# Editing a minibinder against a Micromonospora CATRA-associated protein

The surface covered by this 92-residue minibinder combines acidic helical faces, the target's N-terminal tail and an exposed, leucine-rich loop. The target is a CATRA-Associated Small Protein domain-containing protein from an unclassified Micromonospora. All structures and binding effects described here were computed, not measured.

Target sequence: MNETGAPDPDDILQYAIDALADIREATLPPEKWEQFRSCLVLMNEALDRRDLVAVNRCRQRIEALENLLGAKADLTRDVRQSVPLRGQADRLTDRLRREKGDGSEPDGRGR

Starting binder: ESLAERVIRAAKNDDMSIAALLRLMREFVRELKKAKPKEKRKFFHEAYRVFRAGRARVRRALRGKDPSEEVRELSEIVRELREAIDRIYDGQ

Structure prediction before any mutation:
């Protein structure tokens, strides 16, 4: 897979983690947050299938949602990520880290 | 200091002019696009870091008043960089 210059699987997982972290600080119109939520569902499904190409496609879609100041940007309806959506994104982030093998077991209780 | 590190440092410096950042970003994108396929993997991580820094800079500029033409151009080059990164993944 990576002989052609494509990133390693661990890099794909890390970039997905980074994209979820970065969009946490975004403001988007509500309809784009709904598209984000759909991307979270699709990424979870891709991980269920161990389909890293699909994971990366979801990452690409998430990053495309934050089209800052495109020719048609309209910032008047932008809102921050909701608390429930943040929870969904955090759970996916934890899952991505487990798939990457780069951390301790998730502890939803956090001490 | 690599070109990627220069761009990232510039993007993190809110006192640097957007025009100066644009010139550095354009130079980076040109170098990325002309790299041979085997070398594009070497640049992928740095390109992604440059993209993230540039997007963060645009986001900070949007918290101000009406965006200038230069901020709009910065947003466009950030989008171009994202697309170039995606083409590297897709085997271009």
């Amino acid at each position: 897979m990576n002989e052609t210059g494509a990133p390693d699987p661990d890099d794909i997982l890390q970039y997905a983690i980074d994209a979820l972290a970065d969009i946490r600080e975004a403001t988007l119109p509500p309809e784009k947050w709904e598209q984000f939520r759909s991307c979270l569902v699709l990424m979870n499904e891709a991980l269920d299938r161990r389909d890293l190409v699909a994971v990366n496609r979801c990452r690409q879609r998430i990053e495309a949602l934050e089209n800052l100041l495109g020719a048609k940007a309209d910032l008047t309806r932008d809102v921050r990520q909701s608390v429930p959506l943040r929870g969904q994104a955090d759970r996916l982030t934890d899952r991505l880290r487990r798939e990457k093998g780069d951390g301790s077991e998730p502890d939803g209780r956090g001490r | 200091e690599s070109l990627a590190e220069r761009v990232i440092r510039a993007a993190k410096n809110d006192d640097m002019s957007i025009a100066a950042l644009l010139r550095l970003m354009r130079e980076f994108v040109r170098e990325l696009k002309k790299a041979k396929p085997k070398e594009k993997r070497k640049f992928f991580h740095e390109a992604y870091r440059v993209f993230r820094a540039g997007r963060a800079r645009v986001r900070r500029a949007l918290r101000g008043k009406d965006p200038s033409e230069e901020v709009r151009e910065l947003s466009e080059i950030v989008r171009e960089l994202r697309e170039a990164i995606d083409r590297i993944y897709d085997g271009q």

The binder lay against this surface with helix 3 and helix 4. Below, edited residues are the binder's, and the partners they touch are the target's.

## Round 1: R55E+R63I

On helix 3, R55 formed a salt bridge with target D22, while R63 had no steady partner. With R55E+R63I in place, the binder appeared in prediction to fall far behind the start. No reliable pose emerged, plausibly because glutamate faced an already acidic patch.

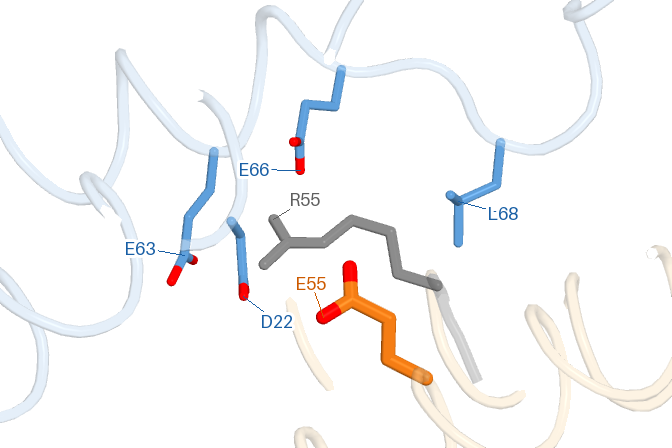
R55E near target D22, E63 and E66, with the old side chain gray, the new one orange and target residues blue. Throughout, dashed lines are the polar contacts of just the one model drawn; a bond that most other predictions lack is treated as absent in the text.

## Round 2: R41K+R59K+D86W

R41 touched G5, binder R59 touched E25 and paired with E66, and D86 on helix 4 rested against Q60. Together the edits were predicted to be strongly detrimental. K41 moved to M1, K59 kept E66 and W86 hydrogen-bonded to Q60, but binder S75 and R79 lost their hydrogen bonds to the target loop, which may explain the cost.

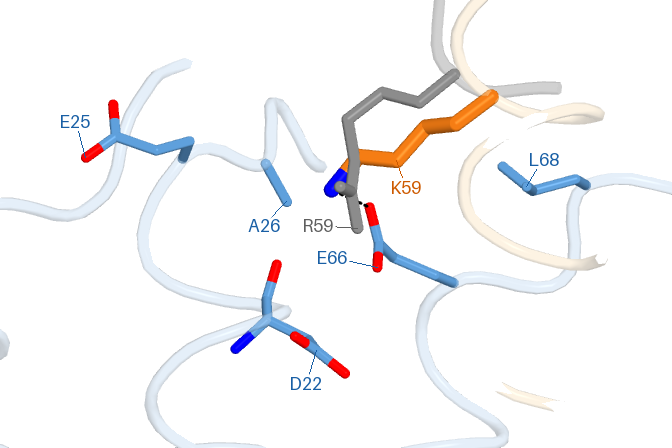
R59K with target E25, E66 and L68.

## Round 3: P67K+S75D

P67, in the loop between the binding helices, lay against L69, as did S75, which also bonded to the L68 backbone. The computed call was flat, so the start was retained. K67 found no steady partner, while D75 bonded to the L69 backbone instead, suggesting some latitude here.

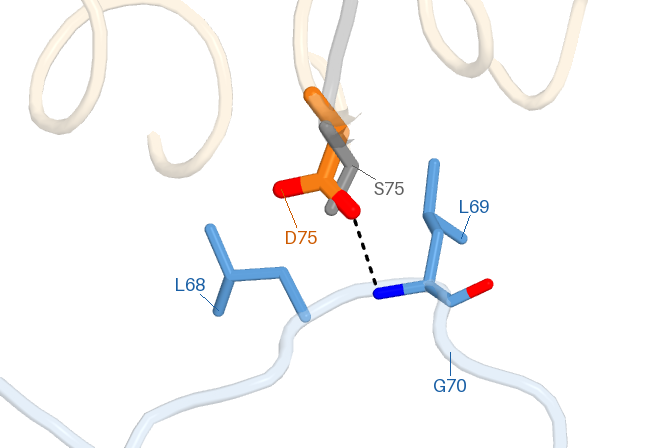
S75D beside target L68, L69 and G70.

## Round 4: P67F+D86N

P67 again started against L69, and D86 against Q60. When these edits were introduced, predicted binding improved, and both were carried forward. F67 made no steady contact, but N86 kept Q60 and added a hydrogen bond to target R59. A neutral amide may suit this spot, though neither edit was tested alone.

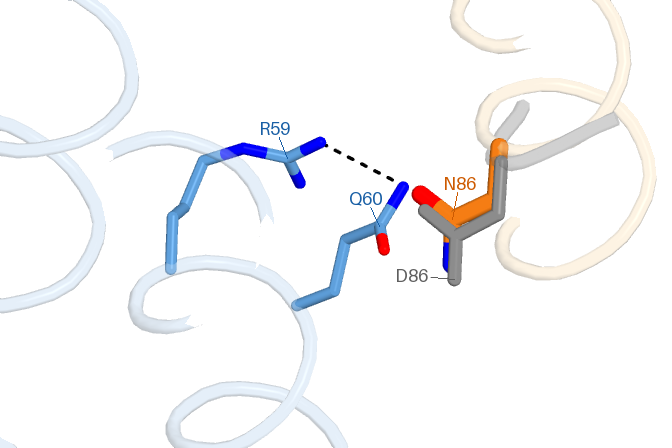
D86N with target R59 and Q60.

## Round 5: H45Q+Y48N

On helix 3, H45 grazed M1 and Y15. Y48 packed against Y15, D18 and E63, hydrogen-bonding to E63 and the Y15 backbone. Once both edits were made, the modelled interaction was badly undermined. Q45 bonded to D11, but N48 retained only Y15 packing, probably being too short to span the site.

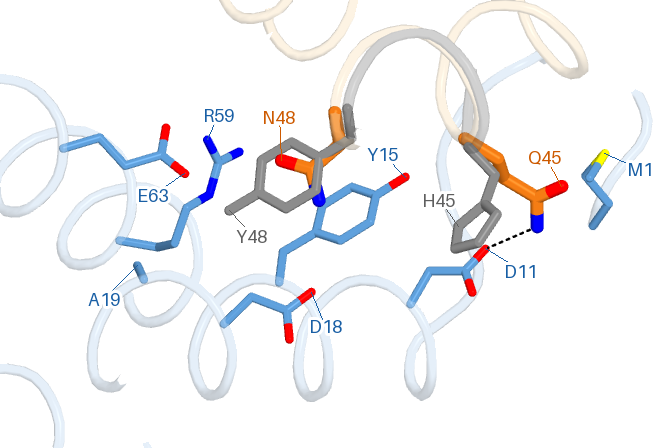
Y48N and H45Q with target D11, Y15, D18 and E63.

## Round 6: R41N+F51P+L62G

Along helix 3, R41 touched M1 and G5, F51 touched E63, and L62 covered L68 and L69. The prediction classed this set as affinity-reducing. The pose shifted, N41 only brushed the tail, and P51 and G62 had no steady contacts. Proline and glycine likely both removed packing and unsettled the helix.

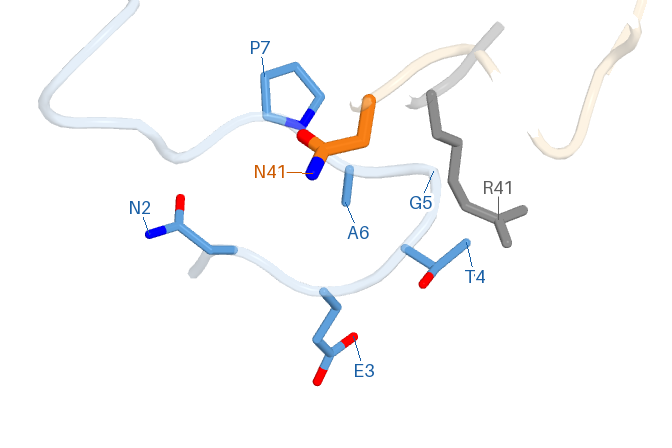
R41N near target G5, A6 and P7, with the old binder laid onto the new pose.

## Round 7: Y48W+R52E+Y89D

Y48 spanned Y15 to E63, R52 paired with D18 and D22, and Y89 on helix 4 packed against P7, Y15 and N56. This variant appeared, by computation, to bind far less well than the best design so far. It had no dependable pose; reversing the charge opposite the aspartates is one likely cause.

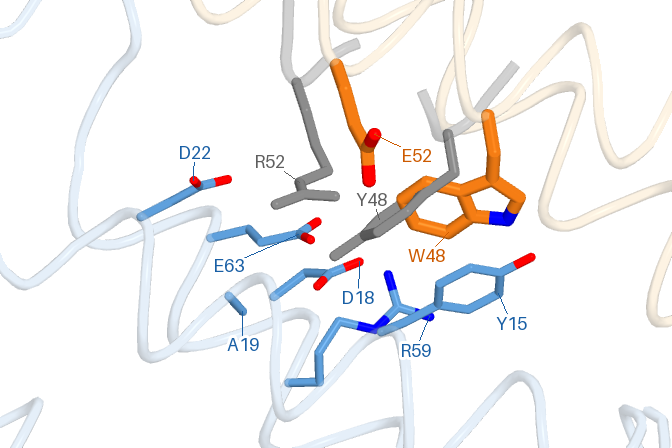
Y48W and R52E with target Y15, D18, D22 and E63.

## Round 8: R59F+I88N

Binder R59 bonded to the D22 backbone and paired with E66; I88 had no steady contact. The edits were predicted to be highly detrimental. F59 packed against E66 and L68 but could not hydrogen-bond, a probable cost. N88 skimmed G5 and A6, while binder R41 and F44 lost tail contacts.

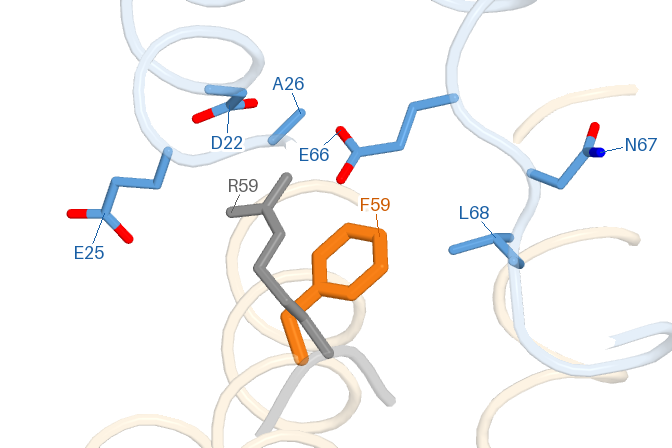
R59F with target D22, E66 and L68.

## Round 9: V58L+R59Y

V58 on helix 3 touched L68, and binder R59 held E66 and the D22 backbone. Here the modelled call was flat, and neither edit was kept. L58 lost its contact, while Y59 packed against E25, A26, E66 and L68 and hydrogen-bonded to E66. Its hydroxyl may supply what phenylalanine lacked.

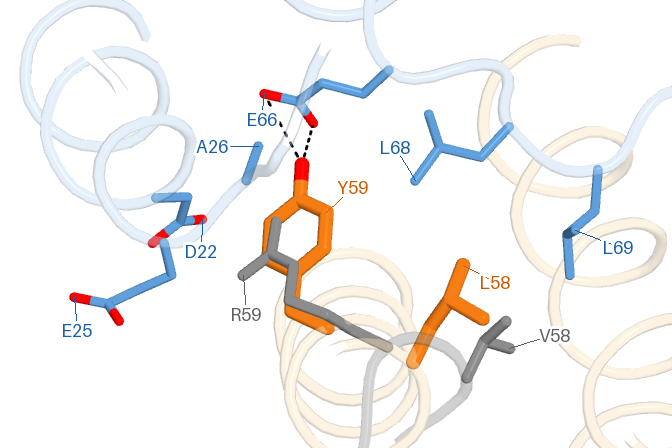
R59Y and V58L with target E25, A26, E66 and L68.

## Round 10: R55F+I88F

R55 paired with D22, and I88 had no regular partner. When both became phenylalanine, predicted binding weakened sharply. No trustworthy pose remained to explain it, though a large nonpolar ring at 55 may sit poorly among carboxylates.

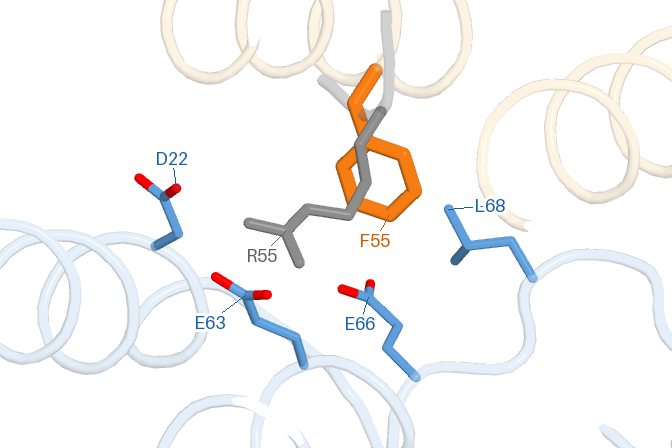
R55F near target D22, E63 and E66, with the variant laid onto the earlier design's pose.

## Round 11: F44I+R59E

F44 on helix 3 packed against M1, P7 and Y15, while binder R59 paired with E66. Once these edits were made, the computed interaction was severely undermined. The pose was uncertain, but lost aromatic packing and repulsion from E66 could both have contributed.

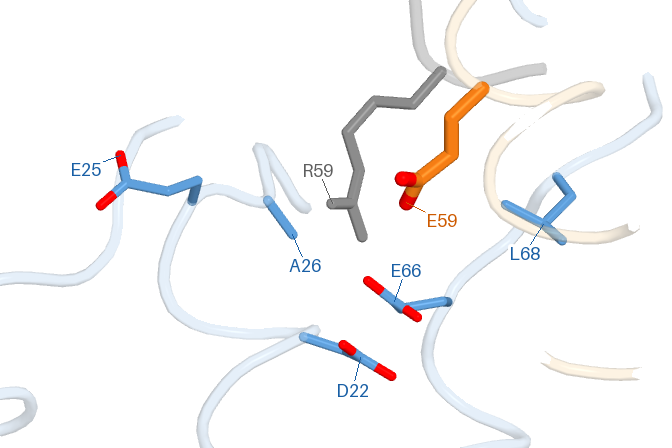
R59E with target D22, E25 and E66.

## Round 12: Y48E+Y89L

Y48 linked Y15, D18 and E63, and Y89 contacted P7, Y15 and N56. The pair was predicted to be strongly affinity-reducing. L89 kept only P7, and E48 kept Y15 but brought its charge close to E63, probably replacing a hydrogen bond with repulsion. Binder R52 also lost its salt bridge to D18.

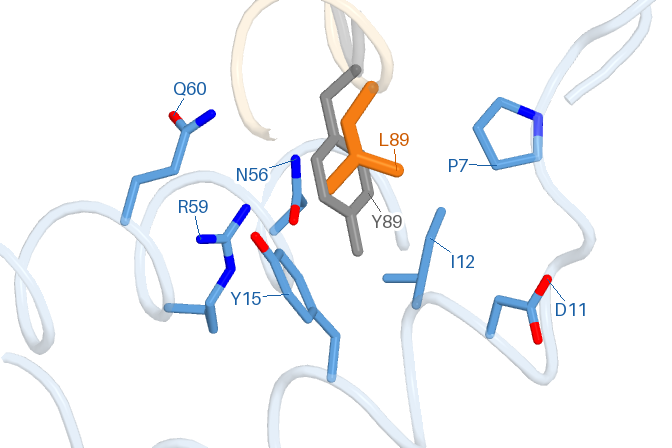
Y89L with target P7, Y15 and N56.

## Round 13: R41M+V58P+R59A

R41 touched M1 and G5, V58 touched L68, and binder R59 held D22 and E66. With these edits, the modelled binder fell well short of the best design so far. M41 moved to A6 and P7, P58 kept L68, and A59 merely grazed L68. Losing the E66 bond and straining the helix with proline are plausible causes.

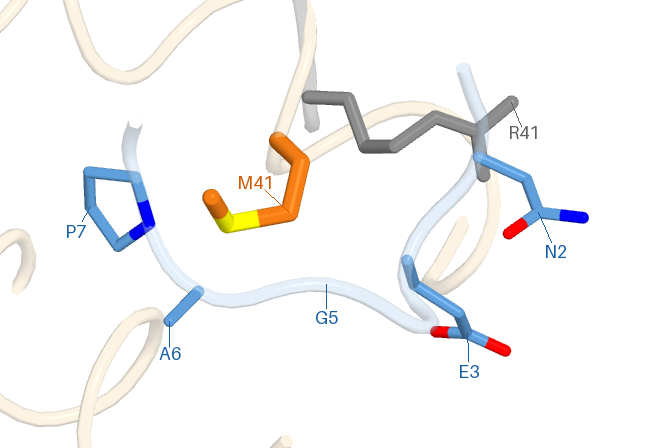
R41M near target G5, A6 and P7, with the old binder laid onto the new pose.

## Round 14: R55N+V71R

R55 paired with D22, and V71 on helix 4 just brushed L69. The edits were predicted to be beneficial, and both were carried forward. N55 hydrogen-bonded to E66, R71 reached the L68 backbone, and binder F67 and E76 gained contacts with K72 and L69, respectively. The D22 bridge from 55 was apparently dispensable, perhaps offset by a closer fit around the loop.

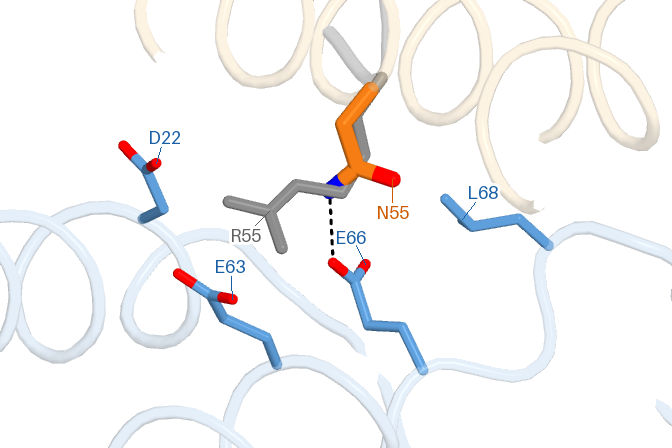
R55N with target D22, E66 and L68.

## Round 15: R63Q+R79V+Y89Q

R63 now bonded to the E25 backbone, R79 on helix 4 touched L69, and Y89 touched P7, Y15 and N56. The computed call was up, and all three edits were kept. Q63 preserved the backbone bond, V79 packed against L68, and Q89 touched M1 and P7 while hydrogen-bonding to target N56 and R59. Nonpolar packing and new polar bonds may share the credit.

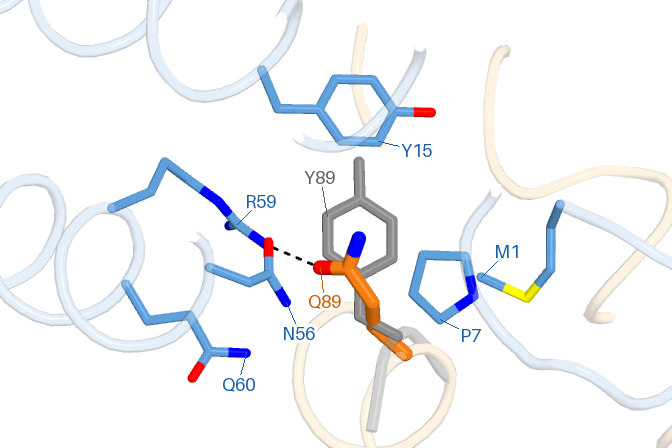
Y89Q with target M1, P7, N56 and R59.

## Round 16: R41L+Y48M+Q63V

R41 touched M1, Y48 packed against target Y15, R59 and E63, and Q63 held the E25 backbone. When these edits were introduced, predicted binding weakened greatly. No convincing pose was found. Methionine cannot reproduce tyrosine's hydrogen bond to E63, which may be part of the reason.

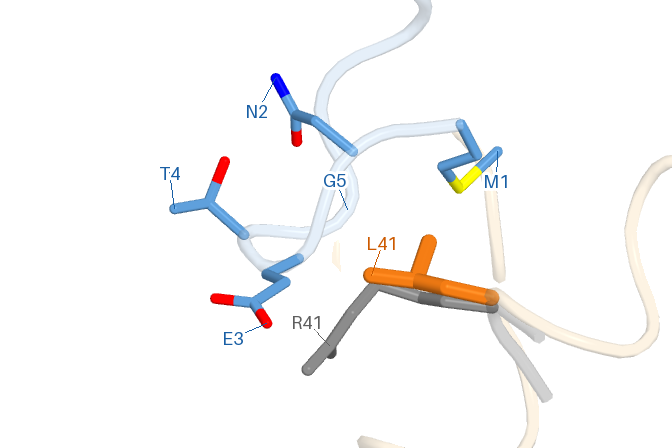
R41L near target M1 and G5, with the variant laid onto the earlier design's pose.

## Round 17: R41H+E76D+N86D

R41 touched M1, E76 on helix 4 touched L69, and N86 bonded to Q60. Once the edits were made, the modelled interaction was undermined. H41 moved to G5, the shorter D76 lost L69, and D86 scarcely reached Q60. That fits a preference for asparagine at 86 without isolating it.

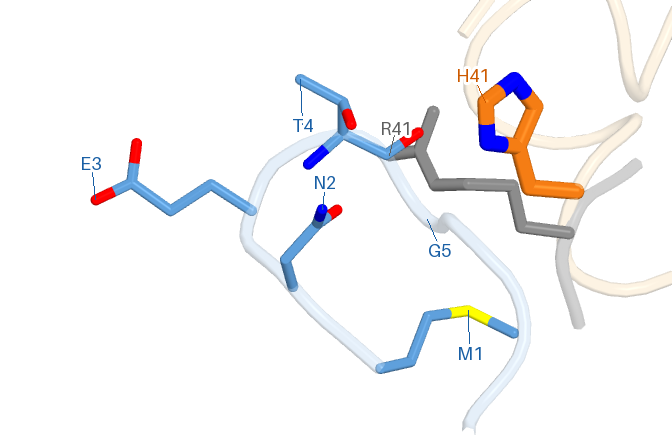
R41H with target M1 and G5.

## Round 18: E46A+R82Q+D90N

E46 on helix 3 had no steady contact. On helix 4, R82 packed against E63 and A64 and bonded to the E63 backbone, while D90 paired with R57. The prediction classed the set as strongly affinity-reducing. No reliable pose remained, possibly because both contacting residues lost their charge.

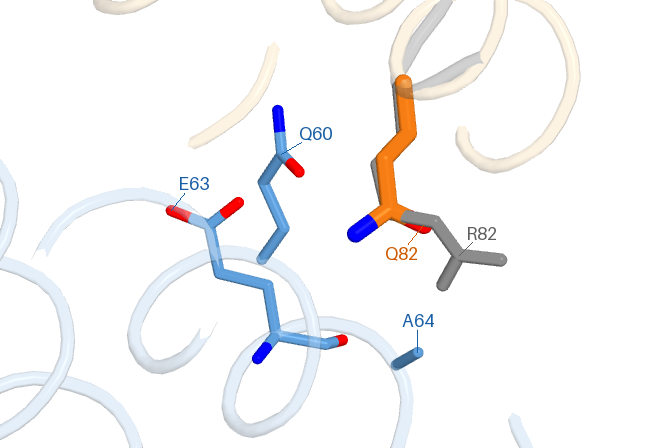
R82Q near target Q60, E63 and A64, with the variant laid onto the earlier design's pose.

## The resulting design

The best design came from round 15 and carried R55N+R63Q+P67F+V71R+R79V+D86N+Y89Q. It was predicted to bind far better than the start, with a confidently modelled interface.

Final binder: ESLAERVIRAAKNDDMSIAALLRLMREFVRELKKAKPKEKRKFFHEAYRVFRAGNARVRRALQGKDFSEERRELSEIVVELREAINRIQDGQ

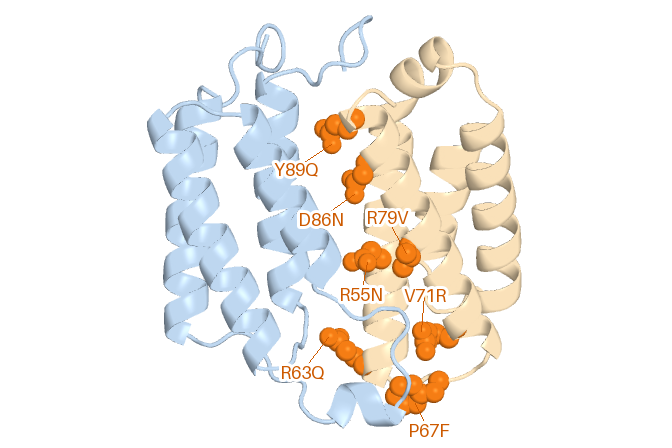
The whole final complex, target pale blue and binder pale orange, with side chains that differ from the start as orange spheres.

## What this target wants

Because edits always came in groups, preferences at individual positions are inferences. On binder helix 3, the predictions favor tyrosine at 48, spanning target Y15 and E63; every variant replacing it fared far worse. They also favor F44 against Y15 and the tail, R52 opposite D18 and D22, and the small polar N55 at E66. Position 59 seems to need a long hydrogen-bond donor: arginine or tyrosine served, although the lysine variant fared badly. Every variant replacing R41 also lost ground, which its modest contacts do not explain.

Around target L68, the predictions favor nonpolar packing from binder V58, L62 and V79, with R71 and S75 bonding to the backbone and F67 covering K72 and L75. Further along helix 4, they favor R82 against E63, amides at 86 and 89 for target Q60, N56 and R59, and D90 opposite R57.

They disfavor acidic side chains at binder positions 48, 52, 55 and 59, phenylalanine at 55 or 59, and proline or glycine within helix 3.